Scientist: The target is a DUF488 domain-containing protein from Bacillales.

Target sequence: MLPSGKLYTSNLNGLKKINFAATKLMITRSEINIEGVAMYQALAPSQDLFQFSLDGRKEEADFAWWPKYEERFAAELQFDRKLEALRQVYRMLLEGSHVVLICFCHDHRYCHRRLVGEFFAPYGVKAEELNPVLIEQMKLF

Starting binder: QKKKKKKSSREEEMEIEEFDSGIFELIEEIQERQKRRRRNGRGKDLLLTEAQMREIRSMFVEVFTGKMSLSEKRRFARLILELLDRN

Computed backbone of the complex, before any changes:
Amino acid sequence: MLPSGKLYTSNLNGLKKINFAATKLMITRSEINIEGVAMYQALAPSQDLFQFSLDGRKEEADFAWWPKYEERFAAELQFDRKLEALRQVYRMLLEGSHVVLICFCHDHRYCHRRLVGEFFAPYGVKAEELNPVLIEQMKLF
Amino acid sequence: QKKKKKKSSREEEMEIEEFDSGIFELIEEIQERQKRRRRNGRGKDLLLTEAQMREIRSMFVEVFTGKMSLSEKRRFARLILELLDRN
Repeated sequence: MLPSGKLYTSNLNGLKKINFAATKLMITRSEINIEGVAMYQALAPSQDLFQFSLDGRKEEADFAWWPKYEERFAAELQFDRKLEALRQVYRMLLEGSHVVLICFCHDHRYCHRRLVGEFFAPYGVKAEELNPVLIEQMKLF
Repeated sequence: QKKKKKKSSREEEMEIEEFDSGIFELIEEIQERQKRRRRNGRGKDLLLTEAQMREIRSMFVEVFTGKMSLSEKRRFARLILELLDRN
């Protein structure tokens, strides 16, 4: 019953590291033509939520805006349009396709791509981030 | 106590990637502002002409494909930020 396809998340820089066949889905509001990458805007945040993130990013890099963003995007994932898009991704995985969900954010911890990937955990799919930031060591100033 | 550490090749790569990600996000912001202005139905209020929007998309590809030097990227980012601040 578990899908044979694997789910990945990445930013654009992580795409350069892929050496396997995969369906690459850009889940941004941006409409950019990149060879081998399909736009999949149904899984992008709404325009209002995107604007909220832009306003939050203009603050310091403390990501104080993220907990509210996370709550709102999780709610957006429950809308029928997004649920249908999520089912289509799951179907691709069931059929044996590997899928990469792509956005721009440098730090995957504060990106909707992580939240989309985590949606599938109850269904036995553990998304793997292809370009995580280094967080193992604390800089002492 | 402050410690200096030698940058690894990965740390240098991450700094470049972080800068590139910032450029992609700025381009997304410009595109969204342009879409909002189009939706409001007044073409004379557009942030950029369609030719300029095509140029922005071209520069995106140059950043993504690694064809732009760091100094060129900084100049591009500064121009984008000035456009966003004016509008």

Colleague: All structures and binding effects here are computed, not measured.

Scientist: What do S21L and F60W do to the binder in the first round?

Colleague: Predicted affinity decreases sharply, and the model cannot place the binder reliably. Binder Ser21 hydrogen-bonds to the target's Phe104 backbone, which a leucine side chain cannot do. Binder Phe60 nestles among target Leu12, Ile32, Ile34 and Phe104, where tryptophan may be too bulky. Either swap could be responsible.

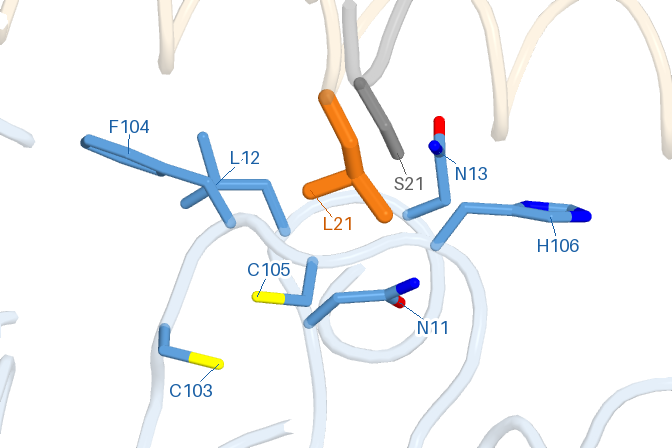
S21L overlaid on the earlier pose near target Phe104 and His106, with the old side chain gray, the new one orange and target residues blue. These views use one predicted model apiece and draw its polar contacts as dashes; the description keeps to bonds found in a majority of the models.

Scientist: What about K5L with F64M?

Colleague: They bring a large decrease in predicted affinity and an uncertain binding position. Binder Lys5 has no lasting target contact, whereas Phe64 rests against target Leu12 and Ile34. Losing that flat ring is the likelier cause, though it is not tested alone.

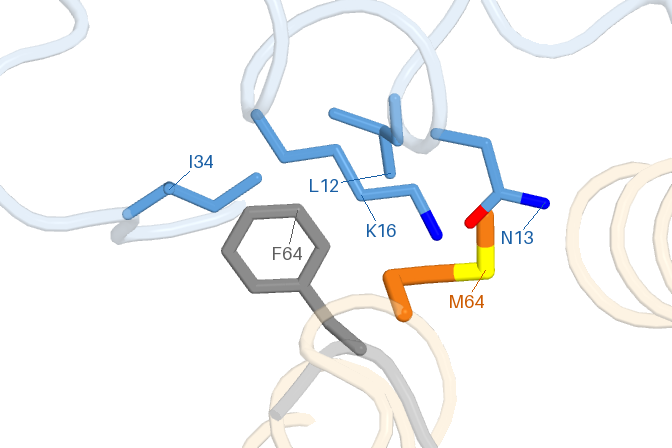
F64M beside target Leu12, Lys16 and Ile34.

Scientist: And Q1S with E17L?

Colleague: Predicted affinity decreases steeply, with no dependable arrangement of the complex. Binder Gln1 makes no regular contact, but Glu17 lies against target Asn13 and hydrogen-bonds to Asn131. Leucine probably leaves that polar patch without a partner.

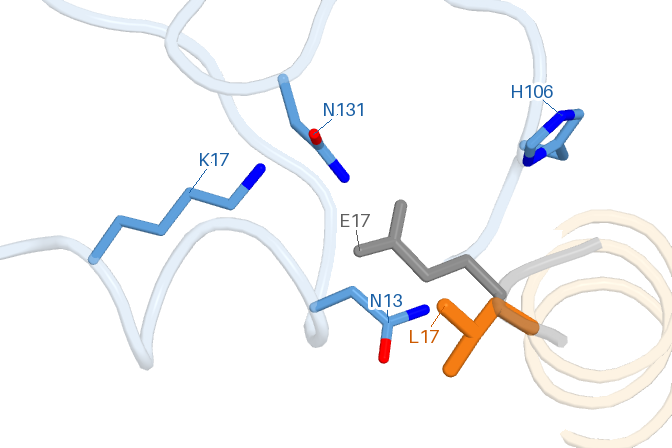
E17L overlaid on the earlier pose near target Asn13 and Asn131.

Scientist: How do R33K and F60L fare?

Colleague: Again predicted affinity decreases greatly, and the docking is unresolved. R33K keeps a positive charge where the binder already has one near target Lys58. F60L removes the ring from the target's hydrophobic patch around Leu12 and Phe104, so I suspect leucine fills it poorly.

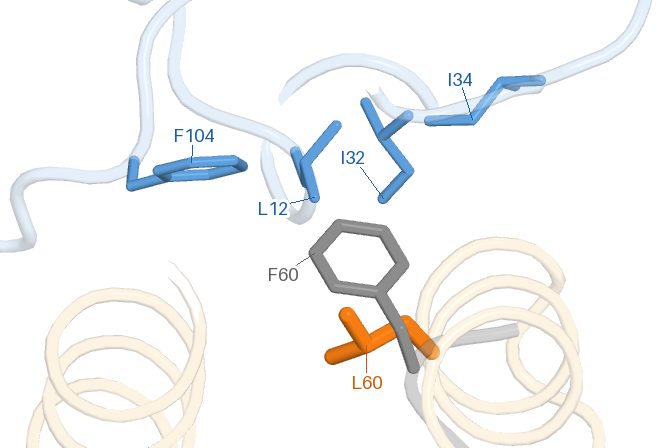
F60L among target Leu12, Ile32, Ile34 and Phe104.

Scientist: Next come E29Q and F64L.

Colleague: The decrease in predicted affinity is large, and the binder's placement is unclear. Glutamine lacks the charge for binder Glu29's salt bridge to target Lys58, and leucine removes the ring beside target Leu12 and Ile34. This round cannot separate those losses.

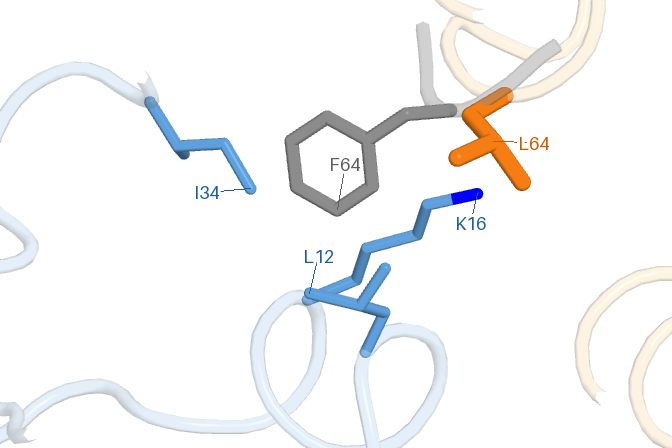
F64L overlaid on the earlier pose near target Leu12, Lys16 and Ile34.

Scientist: What happens with E28L and E32L?

Colleague: Predicted affinity decreases heavily, and no trustworthy complex emerges. Binder Glu28 hydrogen-bonds to the backbone of target Arg29 and Ser30, while Glu32 forms a salt bridge with that arginine and a hydrogen bond with target Gln47. Both acids also touch target Phe50, but hydrophobic contact apparently cannot replace their polar bonds.

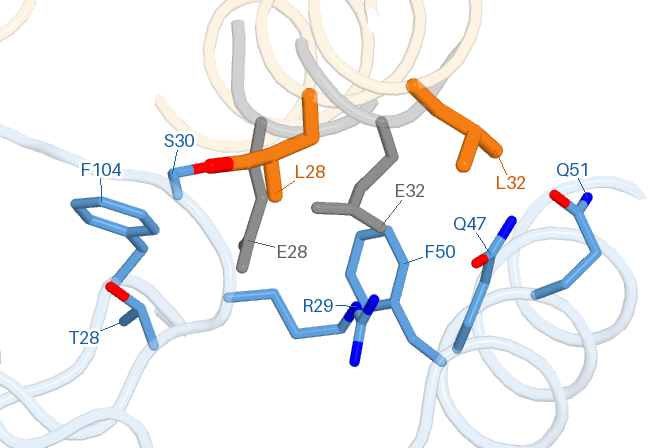
E28L and E32L near target Arg29, Ser30, Gln47 and Phe50.

Scientist: And E25F with F64Y?

Colleague: Predicted affinity increases, making this the working design. Binder Glu25 only grazed the target, whereas Phe25 settles against target Phe50, Arg57, Phe104 and Cys105. Binder Tyr64 keeps the ring against target Leu12 and Ile34 and adds contact with Lys16, including a hydrogen bond involving backbone. Elsewhere, binder Glu17 pairs with target Lys17, and binder Ser21 bonds to the target's His106 backbone. Better surface coverage plausibly helps, but neither swap earns the credit alone.

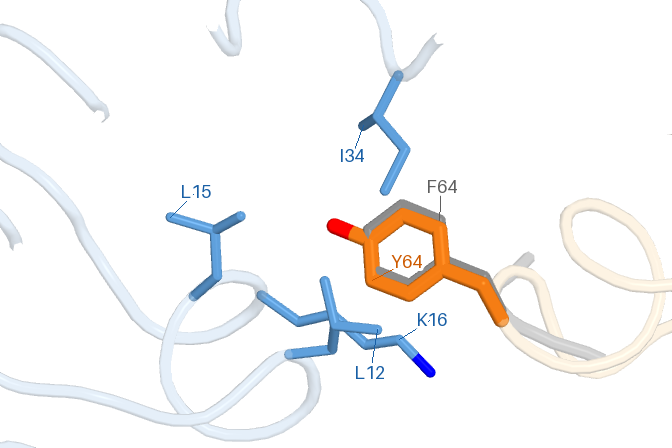
F64Y beside target Leu12, Leu15, Lys16 and Ile34.

Scientist: On that design, what do M14L and Q31Y do?

Colleague: They decrease predicted affinity substantially. Binder Met14 skims target His106, Val133 and Leu134, while Leu14 contacts His106. Binder Tyr31 lies against target Ser30 and Ile32, giving up glutamine's hydrogen bonds to Ser30 and the target's Glu31 backbone. Those bonds might matter, but the contacts do not clearly explain so large a drop.

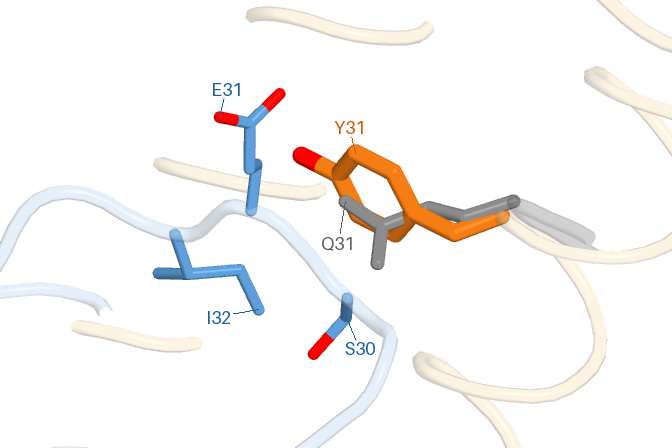
Q31Y near target Ser30, Glu31 and Ile32.

Scientist: What about E13D and E29A?

Colleague: Predicted affinity is essentially unchanged, so neither is kept. The binder loses its salt bridges from Glu13 to target Lys17 and from Glu29 to target Lys58, while Ala29 touches target Phe50 and Leu54. Binder Phe25 also loses some contact. Both bridges look dispensable here, which shifts suspicion for the earlier E29Q and F64L result toward F64L.

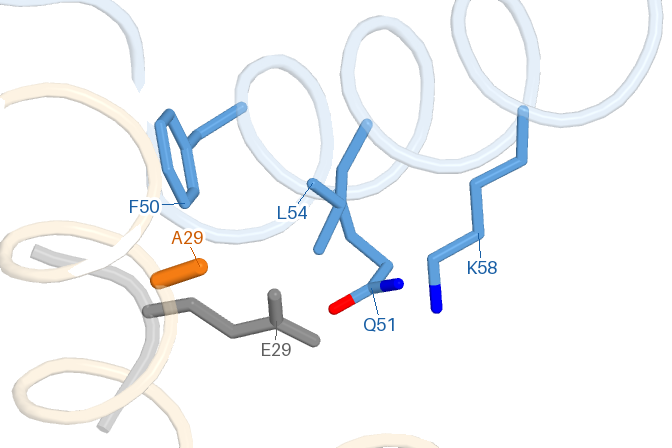
E29A near target Phe50, Leu54 and Lys58.

Scientist: How about M14D with E32D?

Colleague: This pair increases predicted affinity and is carried into the working design. Binder Asp14 sits against target His106, which methionine only brushed, and an acid can suit that polar ring. The shorter Asp32 keeps its contact with target Phe50 and salt bridge to Arg29, but loses the bond to Gln47. Binder Arg10 now reaches target Leu134, and binder Glu17 gains a hydrogen bond to target Asn13 while losing its bridge to Lys17. Binder Ser21 loses touch with target His106. With such mixed changes, the cause stays open.

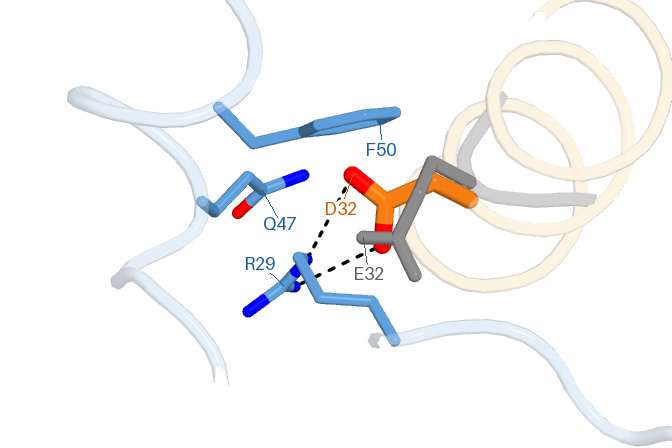
E32D beside target Arg29, Gln47 and Phe50.

Scientist: What follows from F25M and L83I?

Colleague: Predicted affinity holds about level, and the working design stays. Binder Phe25 now spans target Leu54, Arg57, Phe104 and Cys105, and methionine retains only Arg57. Binder residue 83 has no stable target contact either way. A new hydrogen bond from binder Asp14 to target His106 may partly compensate.

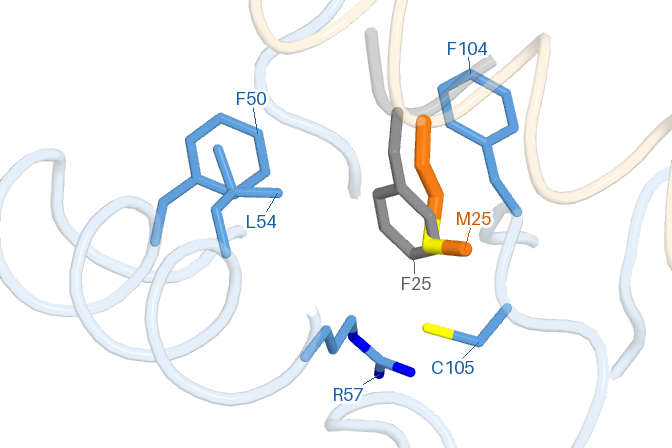
F25M near target Leu54, Arg57, Phe104 and Cys105.

Scientist: And F25M with Q31Y?

Colleague: There is no real change in predicted affinity, so both are dropped. Binder Met25 again holds only target Arg57. Binder Tyr31 trades a hydrogen bond to the target's Glu31 backbone for contact with Ser30 and Ile32. Its tolerance here hints that M14L caused the earlier drop, although the surrounding design differs.

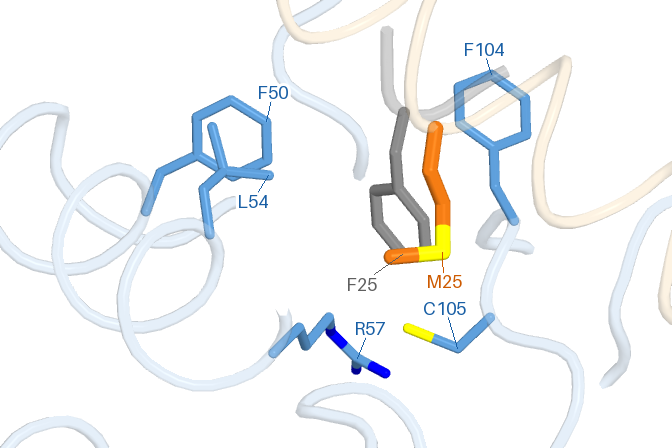
F25M beside target Phe50, Arg57 and Phe104.

Scientist: Suppose F25M comes with R36E.

Colleague: Predicted affinity stays much the same, and neither is adopted. Binder Met25 touches target Arg57 and Cys105. Binder Glu36 hydrogen-bonds to target Gln47, which the arginine scarcely reached, while binder Arg33 comes near the like charge of target Lys58. The new bond brings no evident net benefit.

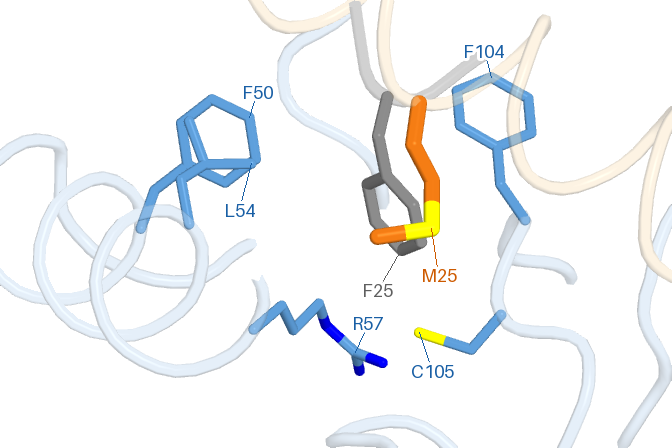
F25M near target Leu54, Arg57 and Cys105.

Scientist: What do E18K and T65Y do?

Colleague: They leave predicted affinity about where it is and are not retained. Binder residue 18 leans on target His106 with either charge, suggesting that the contact matters more than the charge. Binder Tyr65 only grazes target Ile34 and Glu35, where threonine made no consistent contact.

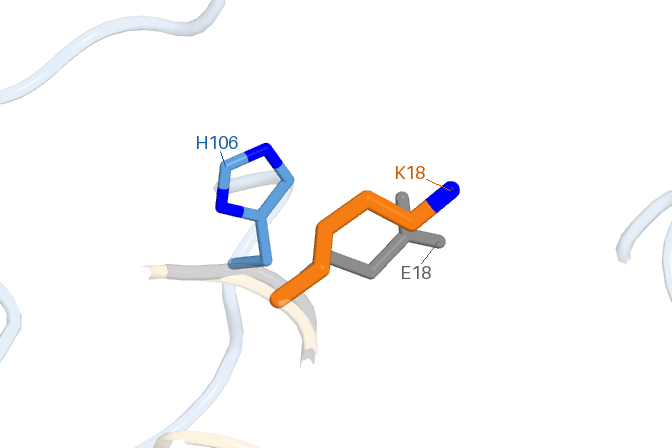
E18K beside target His106.

Scientist: And F25M with R57E?

Colleague: Predicted affinity hardly moves, so the working design stands. Binder Met25 contacts target Arg57 and Phe104. The binder's own Arg57 merely skimmed target Glu31, and its glutamate replacement rests against target Ile32. Across these pairings, methionine seems an adequate hydrophobic substitute at binder position 25.

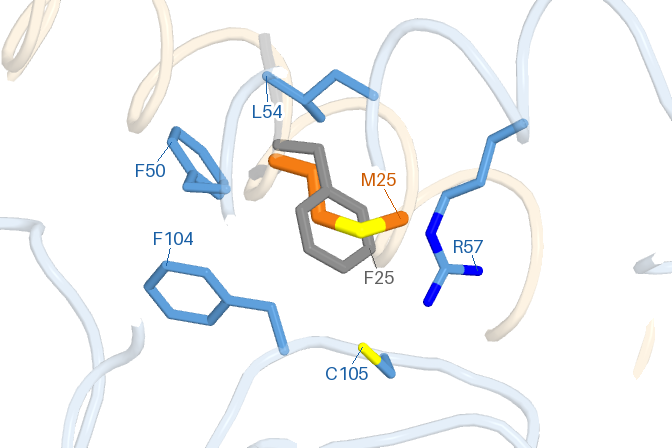
F25M among target Phe50, Arg57, Phe104 and Cys105.

Scientist: What about E17Q with S21M?

Colleague: Predicted affinity decreases sharply, with no reliable placement of the binder. Binder Glu17 hydrogen-bonds to target Asn11, Asn13, His106 and Asn131, and neutral glutamine may not sustain that network. Methionine removes binder Ser21's hydroxyl from the target's Phe104 backbone and adds bulk. Both positions featured in earlier large decreases, though neither is ever changed alone.

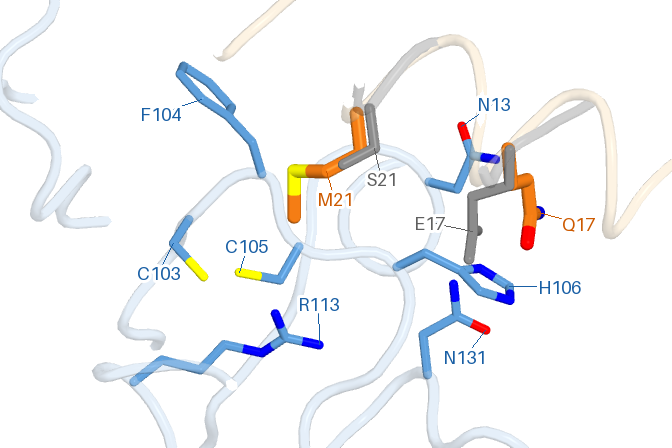
E17Q and S21M overlaid on the earlier pose near target Asn13, Phe104, His106 and Asn131.

Scientist: And R10A with R36E?

Colleague: Predicted affinity is about the same, and neither swap is kept. Binder Ala10 retains only a glancing contact with target Leu134, and residue 36 scarcely reaches target Gln47 with either charge. Both arginines appear peripheral.

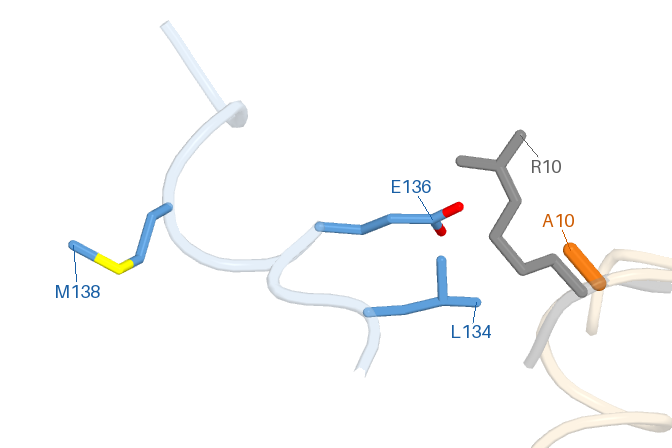
R10A near target Leu134, Glu136 and Met138.

Scientist: Which design is best overall?

Colleague: The one carrying M14D, E25F, E32D and F64Y. Its predicted affinity increases greatly over the start, and its interface is modelled with confidence.

Final binder: QKKKKKKSSREEEDEIEEFDSGIFFLIEEIQDRQKRRRRNGRGKDLLLTEAQMREIRSMFVEVYTGKMSLSEKRRFARLILELLDRN

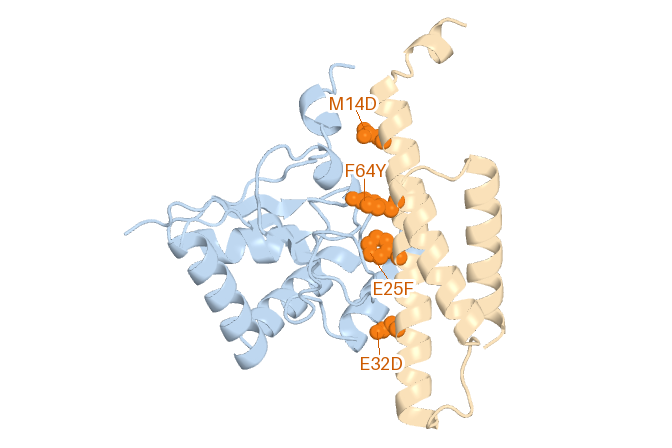
The final complex, with the target pale blue, the binder pale orange and side chains that differ from the start as orange spheres.

Scientist: So what does this target want from a binder?

Colleague: The predictions favor aromatic coverage flanked by polar bonds, though paired swaps make each position's role an inference. On the binder, Phe24, Phe60 and Tyr64 cover the target's hydrophobic surface of Leu12, Ile32, Ile34 and Phe104. Position 25 suits phenylalanine or methionine beside target Arg57.

The favored polar anchors are binder Glu17 facing target Asn11, Asn13, His106 and Asn131, a small Ser21 at the target's Phe104 backbone, and Glu28 and Asp32 at target Arg29. Binder Asp14 suits target His106, while binder positions 10, 18, 29 and 36 look more permissive.

The predictions argue against neutralizing binder Glu17, enlarging Ser21, replacing the acids at 28 and 32 with leucines, resizing Phe60, removing the ring at 64 and, more tentatively, putting leucine at 14.